# A nanobody against a Bacillota transcriptional regulator

The target is a transcriptional regulator from a Bacillota bacterium, possibly one domain of it: MKLMLAIVEDDDVPALTEALGAARVGTTKLASTGGFLRQGNTTLLIGVDDSRVEEVMQIIRKVAVRRRLLLPTAAAEGISHLSPPIEVEIGGAIVFTLDVEAFYRI

The starting binder is a 118-residue nanobody: QVQLVESGGGLVQAGGSLRLSCVVSGSISLVLTMGWYRQAPGKQRELVAAIYLGGSTEYVDSVKGRFTISKDNAKKTVYLQMNSLKPEDTADYFCNLKDYSGGISDVWGQGTQVTVSS

A model of the two together, with the target as the first chain:
Amino acid sequence: MKLMLAIVEDDDVPALTEALGAARVGTTKLASTGGFLRQGNTTLLIGVDDSRVEEVMQIIRKVAVRRRLLLPTAAAEGISHLSPPIEVEIGGAIVFTLDVEAFYRI
Amino acid sequence: QVQLVESGGGLVQAGGSLRLSCVVSGSISLVLTMGWYRQAPGKQRELVAAIYLGGSTEYVDSVKGRFTISKDNAKKTVYLQMNSLKPEDTADYFCNLKDYSGGISDVWGQGTQVTVSS
Repeated sequence: MKLMLAIVEDDDVPALTEALGAARVGTTKLASTGGFLRQGNTTLLIGVDDSRVEEVMQIIRKVAVRRRLLLPTAAAEGISHLSPPIEVEIGGAIVFTLDVEAFYRI
Repeated sequence: QVQLVESGGGLVQAGGSLRLSCVVSGSISLVLTMGWYRQAPGKQRELVAAIYLGGSTEYVDSVKGRFTISKDNAKKTVYLQMNSLKPEDTADYFCNLKDYSGGISDVWGQGTQVTVSS
């Protein structure tokens, strides 16, 4: 049994939880606290059998893919059509895979 | 757009075997799950077998040891090998596919009838 900790951007959480649910993989959200990573991240707890770890990794890679987005800018002078759009990188995930030494239900 | 076409149903005596096939056509991206469901008259549709992205499988208890789900990625086909058939296996069998391509596409086939006589 593995416990996966997936740190993803908040905007990717709905799609990732939906895709994992469609694959019959349960997740638990932890509250975002910020600090370790960029602002607006969520940590998901994912308990899986060892045989399914790579499957979950494939889903996370596909859903939380790093990608670039052109955003319109608003200049402080209010001449936004003269400001070039900015390119930002969104997505990506940090995943820790932990061995579960012991599990108890009390 | 993705389409699923089932085949291989029919009439068979109890104790017999059938192999269902489901051919996938159209554009897919990341197939999360392929599966077989069945629905007997007046009953709710139930999962029979599923095969997941990583190749792991799930079966409803009543078919374990008798049915086997498998896939052939080259032919874009999923199979259900049904052995030791019982009259209670009589139902319409439906293929299902869940694909991720920016959202979940949940696709169903038209179904194929399996009738098991005693």

Residues are numbered sequentially along each chain, without an antibody numbering scheme. All structures are models, and the effects on binding are computed estimates that no experiment has tested.

The site is largely helical. One stretch of the target supplies A15, E18, A19, A22 and A23, followed by the loop residue R24; another supplies S51, R52, E55, Q58, I59, K62 and V63. Small nonpolar side chains thus lie among charged ones, and all three of the binder's CDR loops reach them.

## Y100M

Y100M is predicted to weaken binding greatly. The binder's Y100, in CDR3, rests against the target's K62 and V63, whereas the methionine variant cannot be placed reliably. A broad ring may cover the valine and the lysine's hydrocarbon stem better than a flexible chain can.

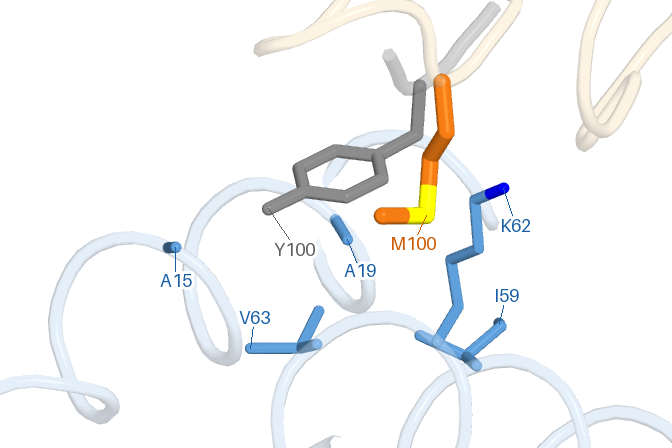
Y100M near target A15, A19, I59, K62 and V63, with the old side chain gray, the new one orange and target residues blue. The close-ups each come from a single predicted structure, whose polar contacts are dashed; the text follows the consensus of the predictions, so the two can differ.

## E58L+I104L

This pair scores far below the starting design. The binder's E58, in CDR2, forms a salt bridge with target R24, and its I104, in CDR3, lies against target E18, A19 and A22. Leucine removes the charge at one position and moves the side-chain branch at the other. No dependable pose emerges, and either mutation could be responsible.

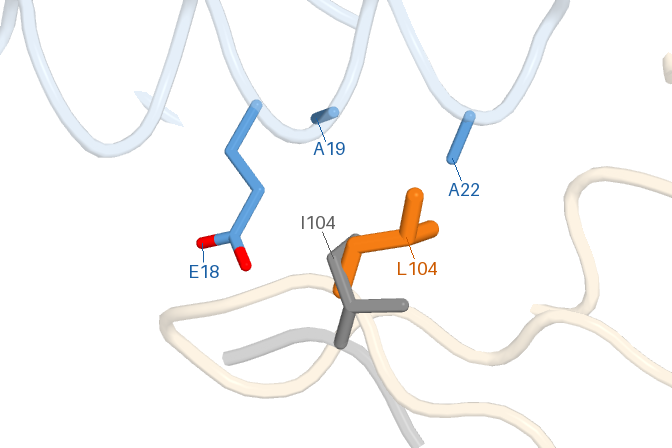
I104L, laid onto the earlier pose, with target E18, A19 and A22.

## Y52R

The predicted effect of Y52R is negative. The binder's CDR2 tyrosine nestles against target A23, R24 and R52. The variant's placement is uncertain, but a positive charge beside two target arginines would plausibly be repelled.

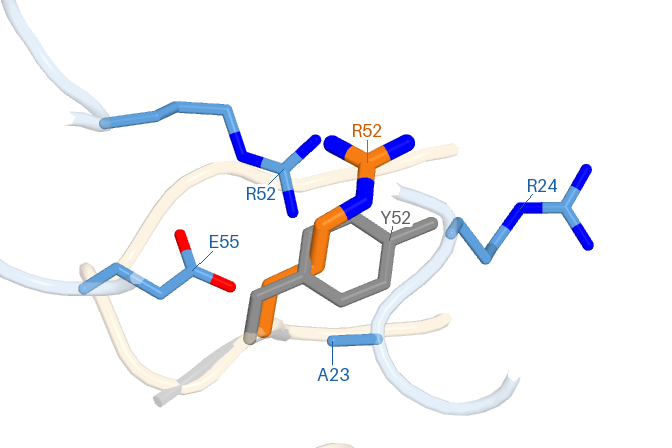
Binder mutation Y52R with target A23, R24, R52 and E55.

## G54A+E58S+K98D

Together these mutations bring a large predicted loss. In the binder, G54 of CDR2 grazes target E55, E58 pairs with target R24, and K98 of CDR3 leans on target A22. The variant adds a methyl group, removes a salt-bridge partner and reverses a charge. Without a trustworthy pose, their effects cannot be separated.

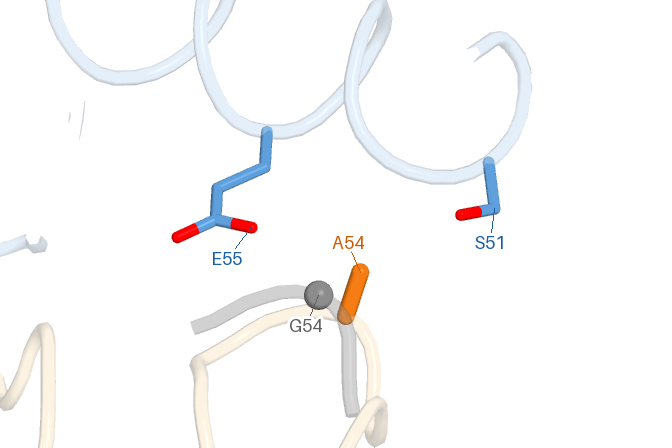
G54A, laid onto the earlier pose, with target S51 and E55.

## T33M

T33M scores above the starting design and is carried forward. The binder's T33, in CDR1, hydrogen-bonds to the backbone of target A22, while methionine only brushes that residue. The contacts do not explain the gain, though they suggest that this hydrogen bond is dispensable.

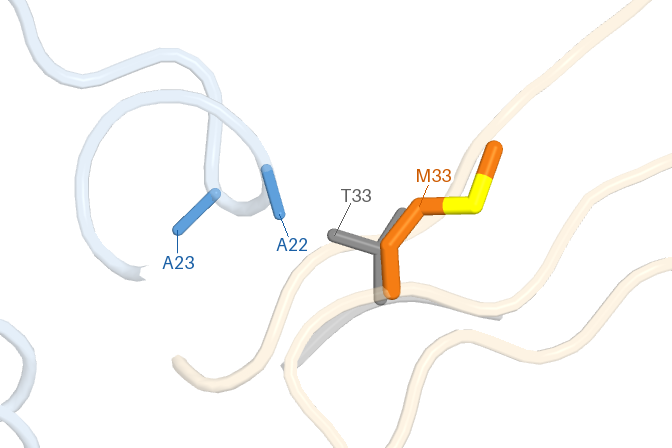
T33M with target A22 and A23.

## L30I+Y100H

This variant is a much poorer predicted binder than the best design so far, which carries T33M. The binder's L30, in CDR1, meets target I59 and K62, and its Y100 covers target K62 and V63. A differently branched chain and a smaller, more polar ring may both fit this patch less well, but the variant's position is unresolved.

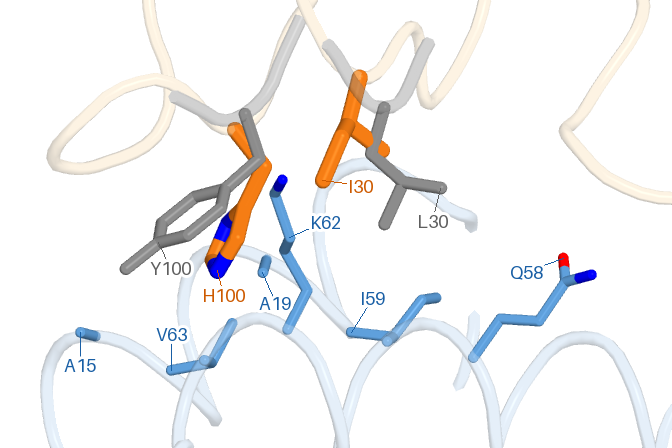
L30I+Y100H, laid onto the earlier pose, with target A15, A19, Q58, I59, K62 and V63.

## E58H+Y100L+I104N

The combination is predicted to weaken binding sharply. It gives up the binder's acidic partner for target R24, the ring against target K62 and V63, and a nonpolar side chain beside target E18 and A19. The models settle on no convincing arrangement, and no one mutation can be singled out.

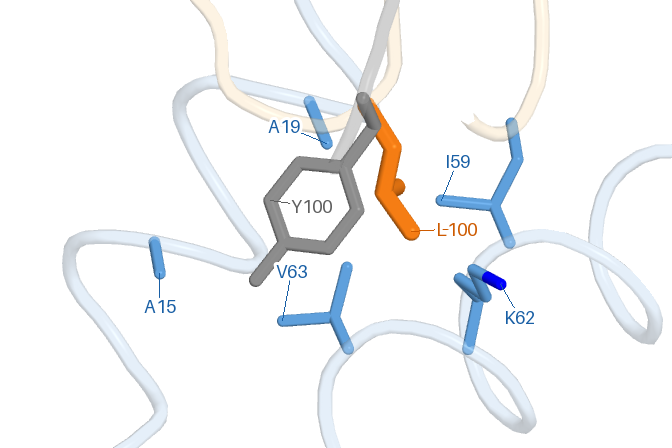
Y100L, laid onto the earlier pose, with target A15, A19, I59, K62 and V63.

## L32E+S56Y

A large predicted loss follows L32E+S56Y. The binder's L32, in CDR1, bridges target A19 and I59, while S56, in CDR2, just reaches target R52. Burying a carboxylate on that nonpolar patch would probably be costly, though tyrosine's bulk may also matter. The variant yields no reliable pose to decide between them.

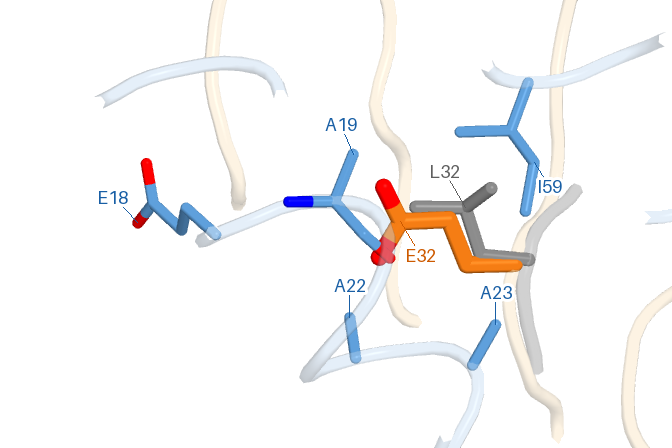
L32E, laid onto the earlier pose, with target E18, A19, A22, A23 and I59.

## G54M

G54M scores far below the best design so far. The binder's glycine makes only glancing contact with target E55, whereas methionine lies against target E54 and E55. More contact is not necessarily better: a nonpolar chain may shield these acids from water, or the loop may need glycine's backbone freedom.

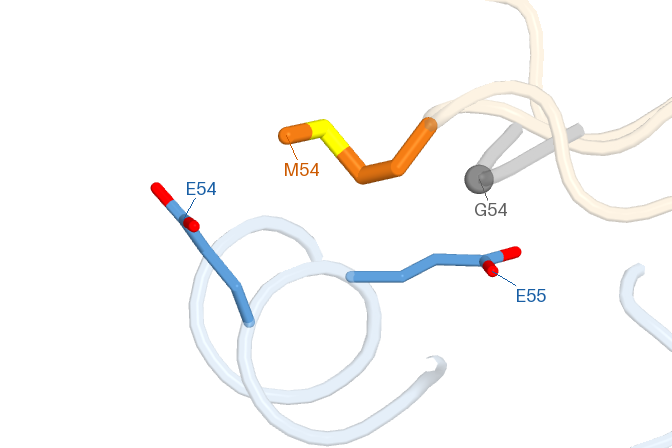
Binder mutation G54M with target E54 and E55.

## S56D

S56D leaves predicted binding essentially unchanged and is not kept. Aspartate turns a marginal contact with target R52 into a salt bridge, but the binder's L53 loses its contact with target Q58. The two changes may cancel, and an exposed salt bridge often adds little because both charges are already well hydrated.

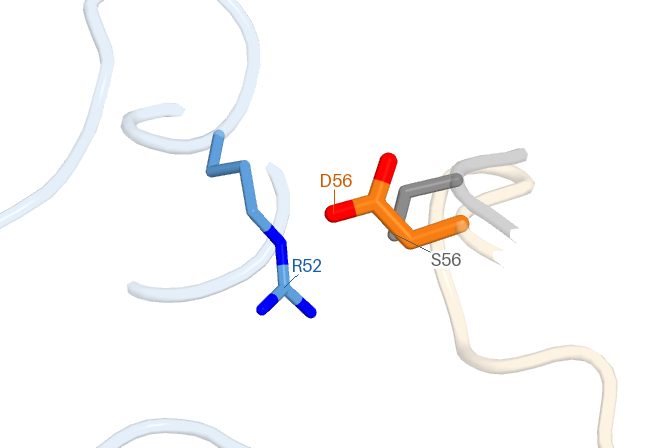
S56D with target R52.

## S56R

For S56R, the predicted effect is strongly negative. The binder adopts a different pose, in which position 56 leaves target R52 and only skims target I86. Repulsion between the two arginines may disfavor the original arrangement.

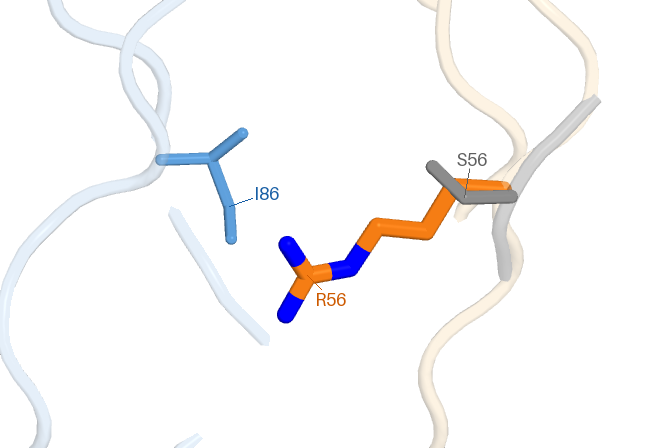
S56R with target I86, showing the old binder laid onto the new pose.

## L32F

L32F makes a far poorer predicted binder. The binder's leucine fits against target A19 and I59, and the phenylalanine variant has no well-defined placement. Both side chains are hydrophobic, so the difficulty is probably the ring's size or shape.

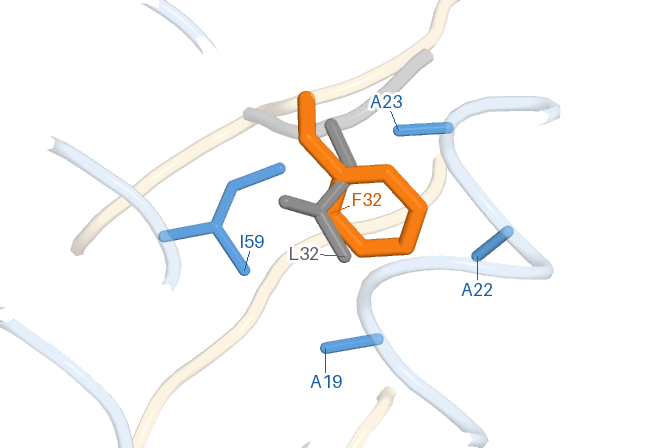
L32F, laid onto the earlier pose, with target A19, A22, A23 and I59.

## S101D+I104T

This CDR3 pair is predicted to strengthen binding and joins T33M in the best design so far. Binder position 101 has no persistent target contact before or after. At 104, threonine keeps isoleucine's contact with target E18 but loses the one with A19. A smaller, polar group may suit the glutamate's surroundings, but the contacts offer no clear explanation, and neither mutation can be credited alone.

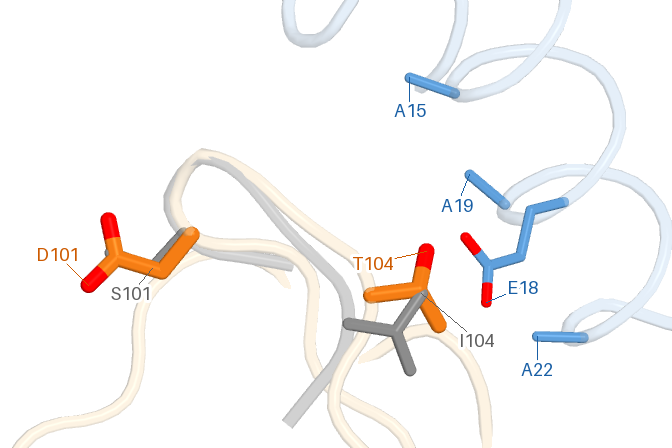
S101D+I104T with target A15, E18, A19 and A22.

## L53G+S56D+D106S

These three mutations give a predicted gain and are all carried forward. The binder's L53, in CDR2, lies across target E55, Q58 and I59; glycine retains only a faint contact with E55. D56 now hydrogen-bonds to target S51 and rests against S51 and R52, while CDR3 position 106 still makes no lasting contact. Elsewhere, the binder's M33 and framework L47 come against target R24.

Since S56D alone made little difference earlier, the gain seems to depend on accompanying changes. Removing the leucine may let the binder settle closer around R24, though no variant isolates that effect.

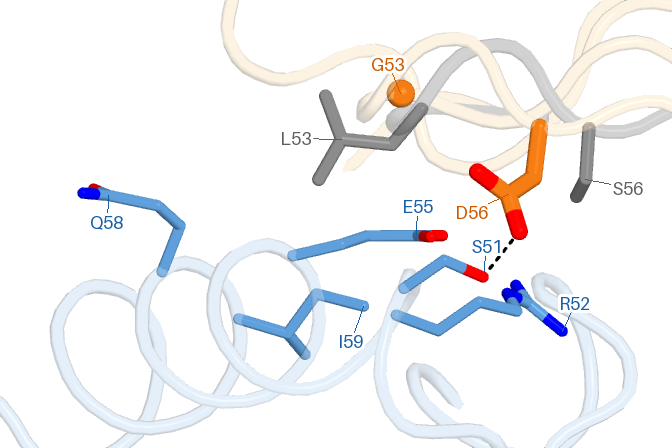
L53G+S56D with target S51, R52, E55, Q58 and I59.

## Y52F+T104V

Y52F+T104V scores about level with the best design so far and is not adopted. Phenylalanine preserves the binder's contacts with target A23, R24 and R52 but loses the hydrogen bond that tyrosine by now makes to R24. Valine touches target A19 as well as E18. Either both hydroxyl groups matter little, or the effects offset each other.

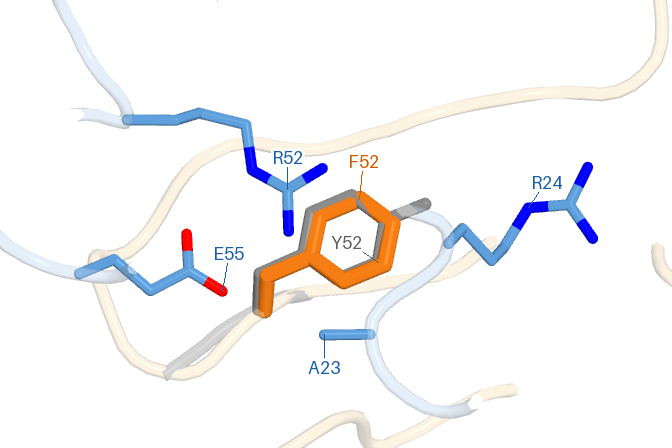
Binder mutation Y52F with target A23, R24, R52 and E55.

## L32F+Y100F

The predicted loss from L32F+Y100F is large. The binder's L32 now contacts target A19, A22, A23 and I59, and its Y100 still covers target K62 and V63. The variant cannot be positioned with confidence. L32F was already strongly unfavorable alone, so this says little about the hydroxyl of Y100.

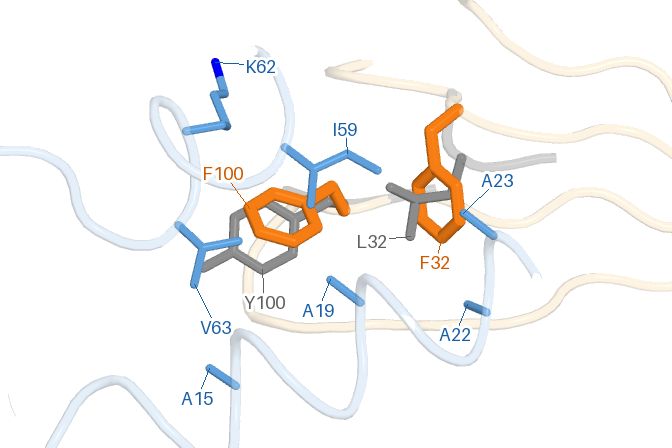
L32F+Y100F, laid onto the earlier pose, with target A15, A19, A22, A23, I59, K62 and V63.

## What the target wants from a binder

The best design overall carries T33M+L53G+S56D+S101D+I104T+D106S: QVQLVESGGGLVQAGGSLRLSCVVSGSISLVLMMGWYRQAPGKQRELVAAIYGGGDTEYVDSVKGRFTISKDNAKKTVYLQMNSLKPEDTADYFCNLKDYDGGTSSVWGQGTQVTVSS

It scores far above the starting design, and its modeled interface is moderately confident.

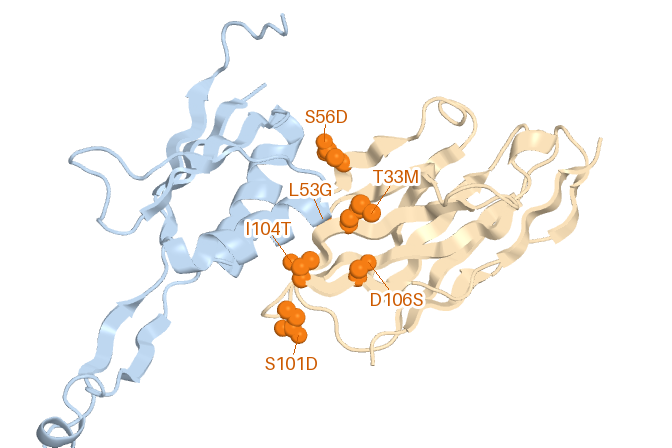
The final complex, with the target pale blue, the binder pale orange and side chains that differ from the start as orange spheres.

The predictions favor close-fitting cover for the target's nonpolar patch: leucine at binder position 32 against A19, A22, A23 and I59, and tyrosine at 100 against K62 and V63. The binder's L30 and hydrogen-bonding S29 also engage target K62, and its K98 rests on target A22, although these three were never changed singly.

Near the target's R24 and R52, they favor an aromatic ring at binder position 52, with M33, L47 and the acidic E58 gathered around R24. Every variant lacking that glutamate scores far lower, though each carries other mutations. Aspartate at binder position 56, beside target S51 and R52, is favored in combination with G53 and S106. At 104, a small branched side chain appears to suffice next to target E18.

The predictions argue against arginine at binder positions 52 and 56, phenylalanine at 32, and methionine at 54 or 100. On this surface, matching shape and charge appears to count for more than simply adding contacts.